The target is a transmembrane anchor protein from Pseudomonadota, possibly just one domain of it: MQPQRSLENQAGNRPLKRGNSTAQVKSPAAGASPSAQTRWRDETRFTLAPGQGIEIKLRMNEGTKAAFAWAVQGKGAVNYDTHGDGGGRSISYQKGRGVPADEGELVAAFTGNHGWFWRNRGNTEVAVVLRTRGDYLELRRPL

The starting design is a 65-residue minibinder: MRRRVYIEPVLVIRNNGEYKFAYEVIDYYTGRAVSPNGDPDAFWDFDDEQDARQYARRHRLELLQ

Here is the predicted structure of the unmutated complex.
């Protein structure tokens, strides 16, 4: 039996091989992005088939900060939950439905895992890029 | 019925550029990792798949794979 998470997290195509842990690319020319001259630490790319979800988490100590930006490539939108959990505690920092992109700063409310659950409730495949930098010890993603 | 879970391999990328593979126990219905025992200092991945399986057995979770 296929578990629900397997179907939602494994769209028959694996997320691209993780980029190297630094995801260093040449800095783009200055653009409109708030982070035009800032180097992202990690860049995580994945696709979601219709109905599929995925969770990507940062291990963070309480009070530390991580900047992030994620976007659906091309057309499309996702539902998301920016959340944290650990040690029996949980929090939802922000949720959205049918959102093509989001950016901001995660401030860990407690020591634990803080990150995102995305789900594609549309009827076409979407590709998403997540970029992160800041004070996190680890980034965790499904293989 | 017992809580249904599965084991998912994950890639862990550390802040010094090192990486490791690990295993998480994932709740079948929520799709999120199980947080064992409410321990605030615990981060629940396992270096070995057998440790993840042993955790599921000890906690009477129904391991789906």
């Amino acid at each position: 039996m296929q578990p629900q998470r397997s179907l939602e997290n494994q769209a028959g195509n694996r997320p691209l091989k993780r980029g190297n842990s630094t995801a260093q690319v040449k800095s783009p020319a200055a653009g409109a992005s708030p982070s035009a001259q800032t180097r992202w630490r990690d860049e995580t790319r994945f696709t979601l088939a219709p109905g599929q979800g995925i969770e990507i988490k940062l291990r963070m100590n309480e009070g530390t900060k991580a900047a992030f930006a994620w976007a659906v490539q091309g057309k499309g939108a996702v539902n998301y939950d920016t959340h944290g959990d650990g040690g029996g505690r949980s929090i939802s920092y922000q949720k959205g439905r049918g959102v093509p992109a989001d950016e901001g700063e995660l401030v860990a409310a407690f020591t634990g895992n803080h990150g995102w659950f995305w789900r594609n409730r549309g009827n076409t495949e979407v590709a998403v890029v997540l970029r992160t930098r800041g004070d996190y010890l680890e980034l965790r993603r499904p293989l | 019925m017992r809580r249904r879970v599965y084991i998912e391999p994950v890639l862990v990328i550390r802040n010094n550029g090192e990486y490791k593979f690990a295993y998480e126990v994932i709740d079948y219905y929520t799709g999120r990792a199980v947080s064992p025992n409410g321990d605030p200092d615990a981060f629940w991945d396992f270096d070995d798949e057998q440790d993840a399986r042993q955790y599921a057995r000890r906690h009477r979770l129904e391991l789906l794979q």

The site centres on the target strand running from Leu137 to Leu143, which pairs with the binder's first strand through backbone hydrogen bonds. Nearby lies a charged target surface that includes Glu55, Lys57 and Asp81.

All structures and outcomes here are computed, with no binding measurements behind them. Each mutant is made from, and compared with, the working design, meaning the best binder so far.

## Mutant 1: Glu24 and Leu64

What does Glu24→Val/Leu64→His do to affinity for the target?

Prediction: It reduces it. Binder Glu24, on the second strand, forms salt bridges with target Lys57 and Arg140, which uncharged valine cannot replace. Binder Leu64 only grazes target Met1, and histidine finds no lasting partner. The lost charge pairs are the likelier cause, though the substitutions come together and the binder also sits differently. Neither is kept.

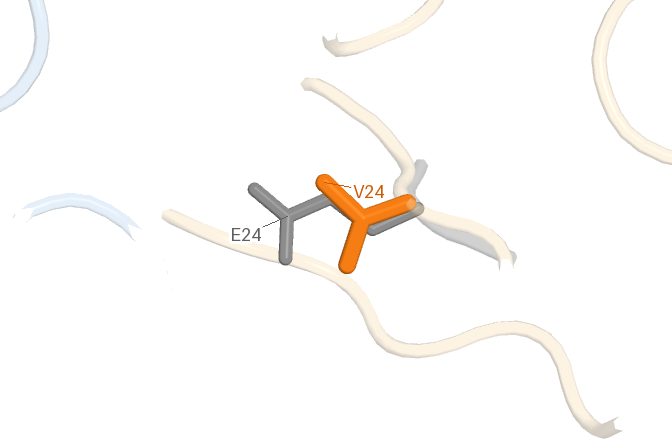
Glu24→Val, with the old binder overlaid on the new pose: the old side chain is gray and the new one orange, while target residues, otherwise blue, are too distant to appear. In every panel, a dashed line is a polar contact in that particular model; the text goes by what most predictions agree on, which may be fewer bonds.

## Mutant 2: Ile13 and Pro40

What's the effect of Ile13→Asp/Pro40→Asp on binding?

Prediction: Strongly negative. Binder Ile13 pairs its backbone with target Leu139, and the binder's loop residue Pro40 rests against target Gly87. With both aspartates, the binder cannot be placed reliably. Aspartate is a poor strand former and may upset the pairing, but either substitution could be responsible.

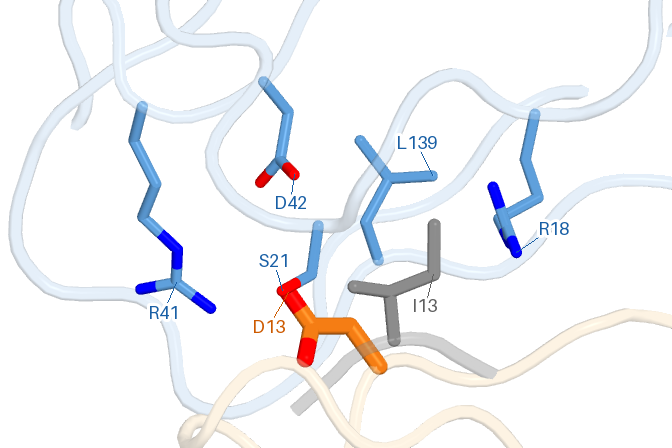
Ile13→Asp, overlaid on the earlier pose, with target Arg41, Asp42 and Leu139.

## Mutant 3: Gly31 and Asp39

Should we worry that Gly31→Ala/Asp39→Gln might wreck binding?

Prediction: No, it should enhance it. On the binder's third strand, Gly31 hardly reaches target Glu55, whereas alanine packs against target Gly53. Binder loop position 39 merely trades a glancing contact with target Gly87 for one with Gly88.

As the pose shifts, binder Tyr29 and Ala33 gain backbone hydrogen bonds to target Arg119 and Glu55, respectively. Alanine may steady the strand by being less flexible than glycine, although it isn't tested alone. Both substitutions enter the working design.

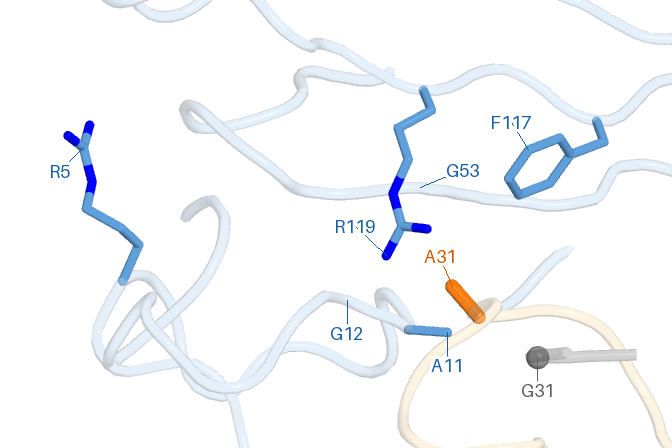
Gly31→Ala, with target Gly53, Phe117 and Arg119.

## Mutant 4: Glu8 and Val12

Does Glu8→Asn/Val12→Leu affect how the binder binds?

Prediction: It doesn't appear to change the strength. In the binder's first strand, leucine lies against target Glu138 and Arg140 just as valine does, while the shorter asparagine loosens the contact with target Pro142. Binder Glu24 switches its salt bridge from target Lys57 to Arg140, perhaps an even trade. The working design stays.

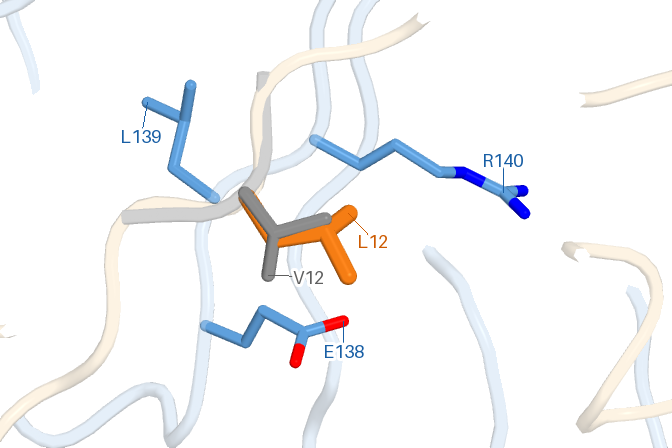
Val12→Leu, with the old binder overlaid on the new pose beside target Glu138, Leu139 and Arg140.

## Mutant 5: Tyr28 and Asp41

Is binding diminished in the Tyr28→Ile/Asp41→Tyr mutant?

Prediction: No, it is about the same. Both positions lie in binder loops. Position 28 loses a faint contact with target Met1, while position 41 goes from brushing target Gly87 to packing against His83. The new aromatic contact brings no net gain, and the pair is dropped.

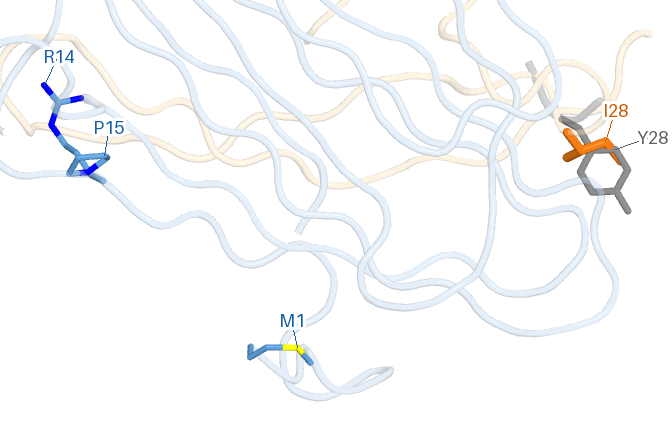
Tyr28→Ile, with target Met1, Arg14 and Pro15.

## Mutant 6: Ser35

What does Ser35→Glu do to affinity?

Prediction: It reduces it sharply. Binder Ser35 sits in a loop with no steady partner. Glutamate reaches target Gly86 and hydrogen-bonds to the Gly87 backbone, but brings its negative charge close to target Asp85. The pose shifts, costing binder Arg14 its salt bridge with target Glu138 and binder Val10 its contact with target Pro142. Repulsion and these losses probably outweigh the new bond.

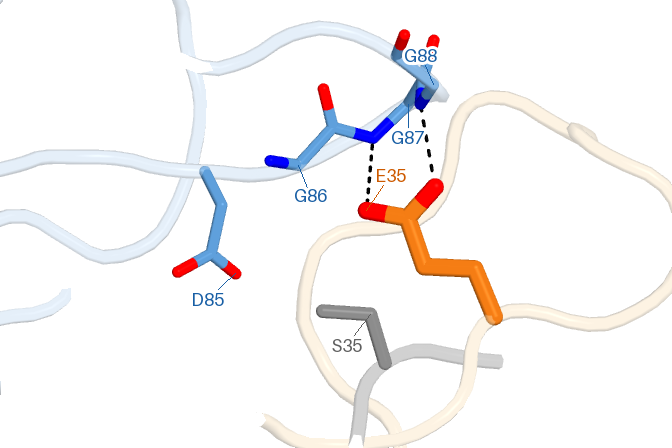
Ser35→Glu, with target Asp85, Gly86, Gly87 and Gly88.

## Mutant 7: Ile13

What's the effect of Ile13→Gln on binding?

Prediction: Neutral. Glutamine keeps the backbone hydrogen bond to target Leu139 and adds some packing against it. A backbone bond needs no particular side chain, which may explain why this polar replacement is tolerated. Isoleucine stays.

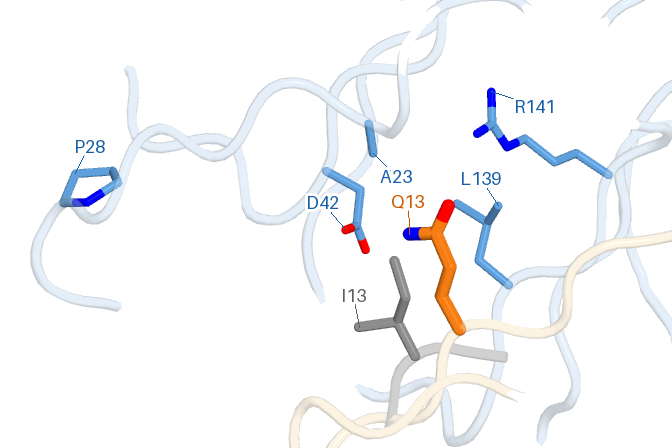
Ile13→Gln, with target Asp42, Leu139 and Arg141.

## Mutant 8: Tyr6 and Asn15

Is there reason to fear that Tyr6→Phe/Asn15→Ser will spoil binding?

Prediction: No, it seems to leave binding alone. The ring at binder position 6 moves from target Gln2 to Leu16. Serine, just past the first strand, retains asparagine's backbone bond to target Leu137 but not its packing. Binder Glu8 gains a salt bridge with target Arg18, while binder Arg14 stops packing against target Glu138. These changes may cancel, and neither substitution is kept.

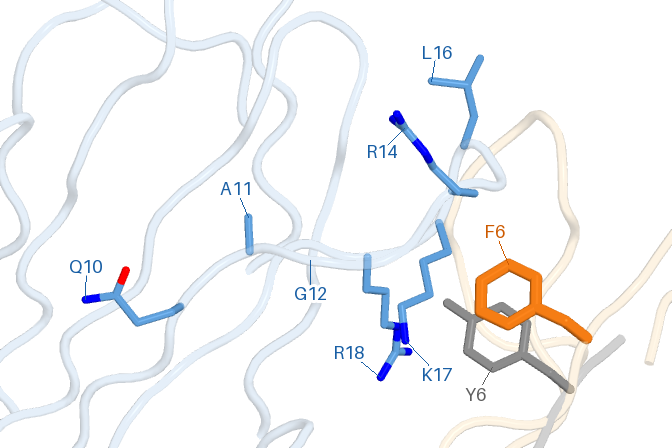
Tyr6→Phe, with target Leu16, Lys17 and Arg18.

## Mutant 9: Arg4 and Arg32

Does Arg4→Tyr/Arg32→Asn affect binding?

Prediction: It seems to, and binding weakens greatly. Binder Arg4 has only a marginal contact with target Met1 to lose. Binder Arg32, on the third strand, lies against target Glu55, Asp81 and Phe117 and forms a salt bridge with Asp81. Short, neutral asparagine touches target Asp85 instead, and binder Tyr29 and Ala31 lose their hold on target Arg119 and Gly53. Position 32 is the stronger suspect, though this pair cannot prove it.

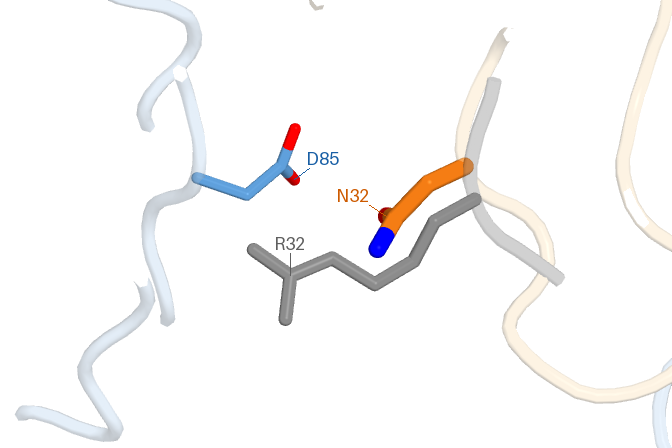
Arg32→Asn, with the old binder overlaid on the new pose beside target Asp85.

## Mutant 10: Val12

Is binding diminished in the Val12→Arg mutant?

Prediction: Yes, severely. Binder Val12 sits in the paired strand against target Glu138 and Arg140, and with arginine no dependable pose emerges. Since leucine is tolerated in mutant 4, the trouble is plausibly arginine's greater length or its positive charge beside target Arg140.

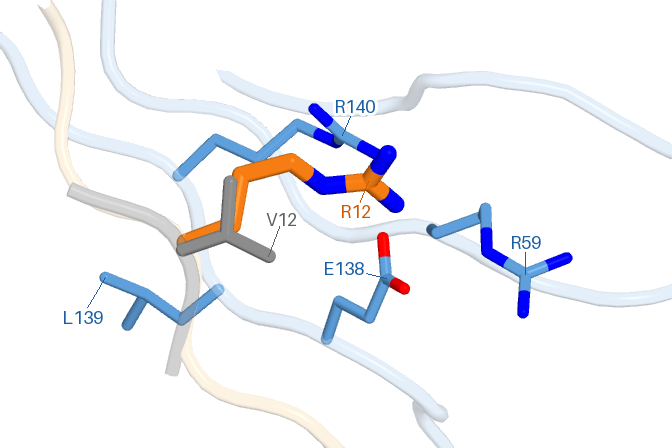
Val12→Arg, overlaid on the earlier pose, with target Arg59, Glu138 and Arg140.

## Mutant 11: Glu8 and Val10

What does Glu8→Gln/Val10→Pro do to affinity?

Prediction: It reduces it drastically. Binder Glu8 contacts target Pro142, and binder Val10 contacts target Arg141 and Pro142. The mutant has no convincing bound arrangement. Proline lacks a backbone NH and restricts the chain's shape, so a second one beside binder Pro9 could distort the strand, but this mutant alone cannot assign blame.

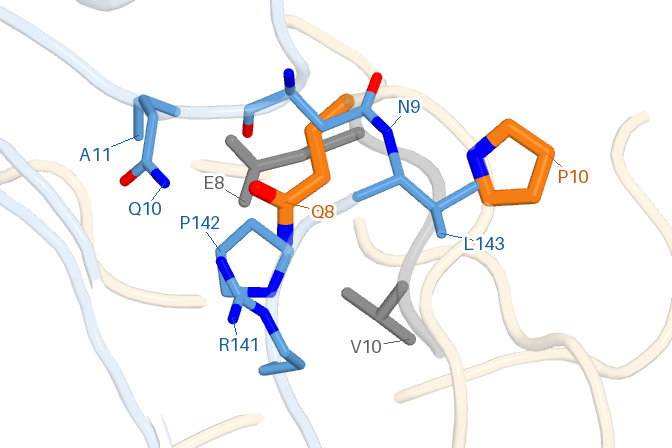
Glu8→Gln/Val10→Pro, overlaid on the earlier pose, with target Arg141, Pro142 and Leu143.

## Mutant 12: Glu8

What's the effect of Glu8→Gln alone on binding?

Prediction: Positive. Glutamine keeps glutamate's length and its packing against target Pro142, without the charge. The pose shifts, and binder Arg32 stops packing against target Asp81 while retaining the salt bridge. These contacts don't explain the gain, but the result does point to proline as the problem in mutant 11. Gln8 joins the working design.

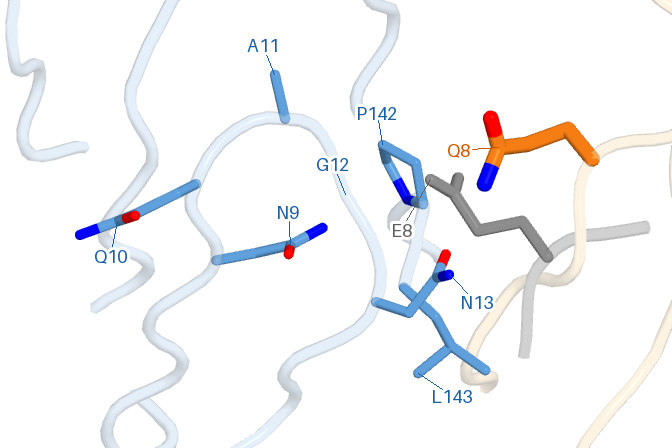
Glu8→Gln, with target Asn9, Gln10, Pro142 and Leu143.

## Mutant 13: Phe43

Should we worry about Phe43→Leu harming binding?

Prediction: No, binding looks much the same. Binder Phe43 leans on target Arg59 from a loop, while the smaller leucine only skims target Arg59 and Asn113. The ring's contact apparently contributes little. The working design is unchanged.

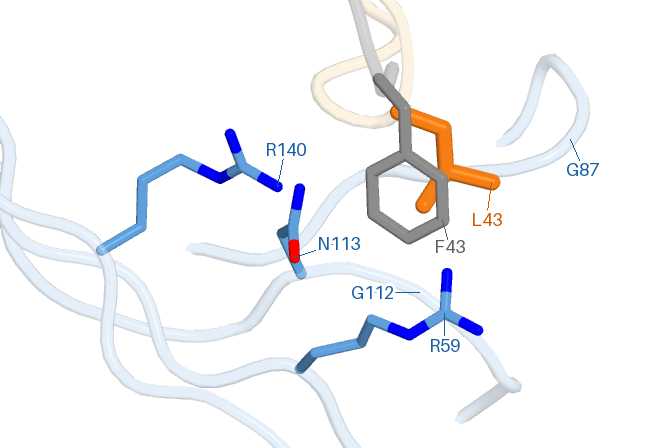
Phe43→Leu, with target Arg59, Asn113 and Arg140.

## Mutant 14: Trp44

Does Trp44→Ser affect binding?

Prediction: It doesn't appear to. Neither residue holds a lasting target contact from this binder loop, probably why such a large size change matters so little. Binder Arg32 regains its packing against target Asp81 without evident benefit, and serine is not adopted.

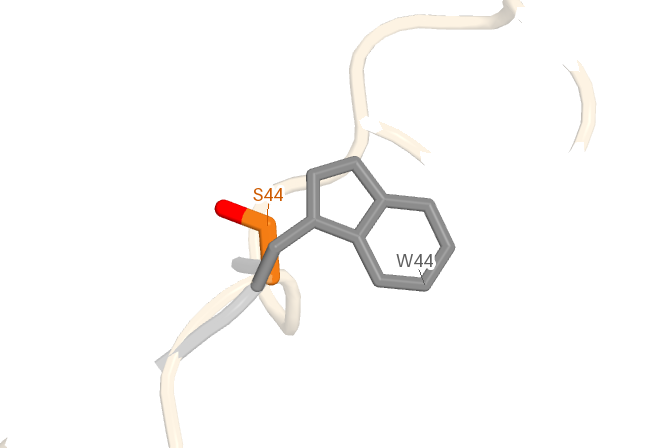
Trp44→Ser, with no target residue near enough to draw.

## Mutant 15: Ile13 and Glu18

Is binding diminished in the Ile13→Gln/Glu18→Ser mutant?

Prediction: No, it is essentially unchanged. In the current working design, binder Ile13 touches target Leu7 as well as pairing with Leu139. Glutamine preserves both contacts and adds a hydrogen bond to target Asp42. Binder position 18, on the second strand, has no steady partner either way. Binder Phe43 also picks up target Arg140, but with no overall gain the pair is set aside.

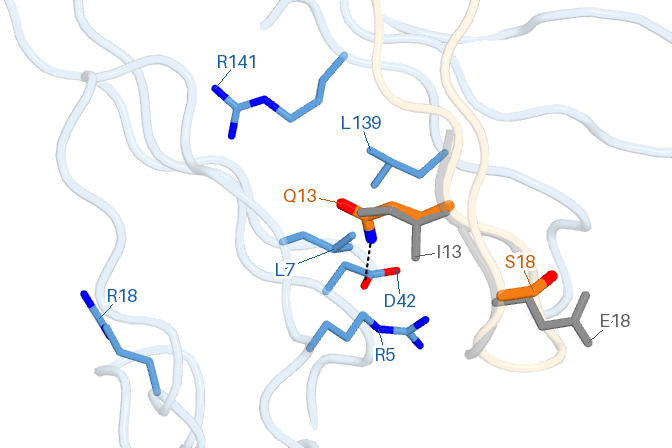
Ile13→Gln/Glu18→Ser, with target Leu7, Asp42 and Leu139.

## Mutant 16: Ile13 revisited

What does Ile13→Gln alone do to affinity, now that the binder carries Gln8?

Prediction: It leaves it about level. The backbone bond to target Leu139 persists, while packing against target Leu7 gives way to a hydrogen bond with Asp42. As in mutant 7, the backbone pairing seems to matter more than the choice between these side chains. Isoleucine remains.

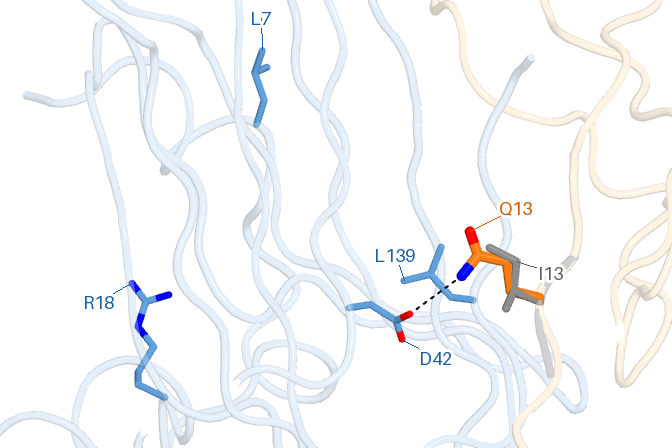
Ile13→Gln, with target Leu7, Arg18, Asp42 and Leu139.

## Mutant 17: Arg32

What's the effect of Arg32→Tyr on binding?

Prediction: Strongly negative. Binder Arg32 now forms salt bridges with target Glu55 and Asp81 and rests against Phe117. With tyrosine, the binder finds no reliable placement. This single substitution shows that the position matters, probably because an uncharged ring cannot complement the acidic patch.

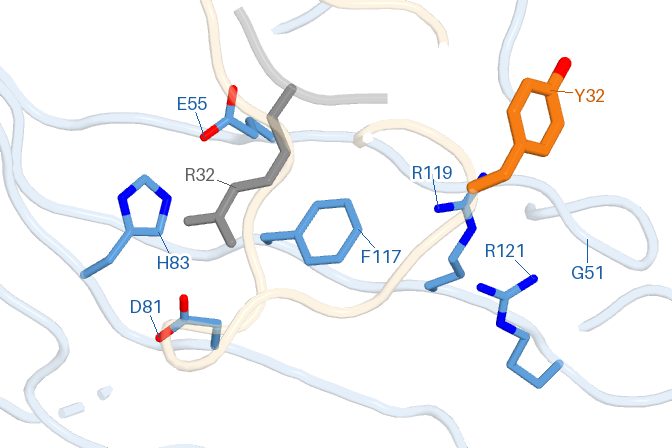
Arg32→Tyr, overlaid on the earlier pose, with target Glu55, Asp81 and Phe117.

## Mutant 18: Pro9 and Arg32

Should we worry that Pro9→Met/Arg32→Asn might wreck binding?

Prediction: Yes, binding is expected to worsen greatly. Methionine preserves proline's backbone bond and packing with target Leu143. Asparagine, however, loses arginine's salt bridges and packing, and the nearby binder residues Tyr29, Ala31 and Ala33 let go of target Arg119, Gly53 and Glu55. Methionine isn't tested alone, but mutants 9 and 17 suggest that the missing arginine is the main cause.

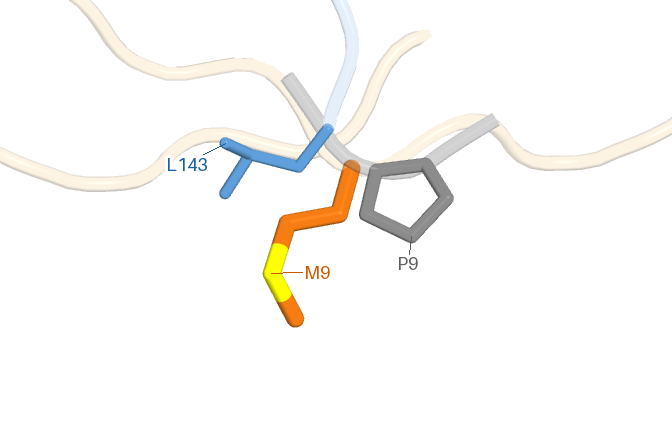
Pro9→Met, with target Leu143.

## What this target wants

The best design is mutant 12, which carries Glu8→Gln/Gly31→Ala/Asp39→Gln: MRRRVYIQPVLVIRNNGEYKFAYEVIDYYTARAVSPNGQPDAFWDFDDEQDARQYARRHRLELLQ

It is predicted to bind far better than the starting design, and its interface is modelled with confidence.

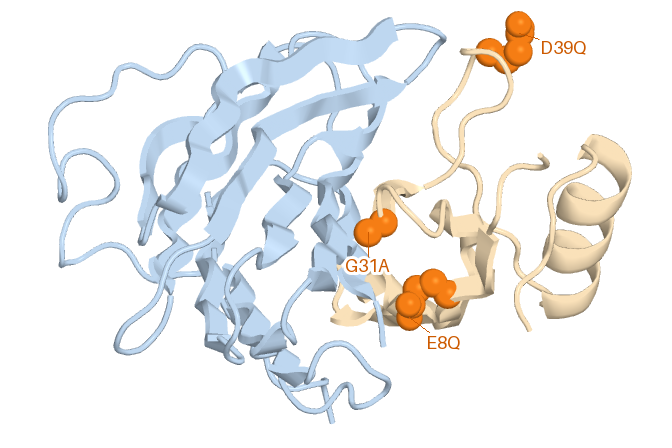
The final complex, with the target pale blue, the binder pale orange and the side chains changed by Glu8→Gln/Gly31→Ala/Asp39→Gln as orange spheres.

The predictions favor an intact strand pairing, with binder Pro9, Leu11, Ile13 and Asn15 bonded to the backbones of target Leu143, Arg141, Leu139 and Leu137. Along this binder strand, they prefer glutamine to glutamate at position 8, and support valine at 10, a modest hydrophobic residue at 12, and either isoleucine or glutamine at 13.

They also favor matched charges. Binder Arg32 stands out, meeting target Glu55, Asp81 and Phe117, and every mutant that replaces it fares far worse. Binder Arg14, Glu24 and Asp45 pair with target Glu138, Lys57 and Arg140, though none is tested alone. Binder Ala31 and Gln39 help as a pair, while loop positions 28, 41, 43 and 44 tolerate the substitutions tried.

On the binder, the predictions argue against proline at 10, arginine at 12 and glutamate at 35, near target Asp85. They also disfavor the combined aspartates at 13 and 40 and, less certainly, the loss of Glu24. Extra contacts alone do not ensure better predicted binding, so preserve the paired strand and the charge matches first.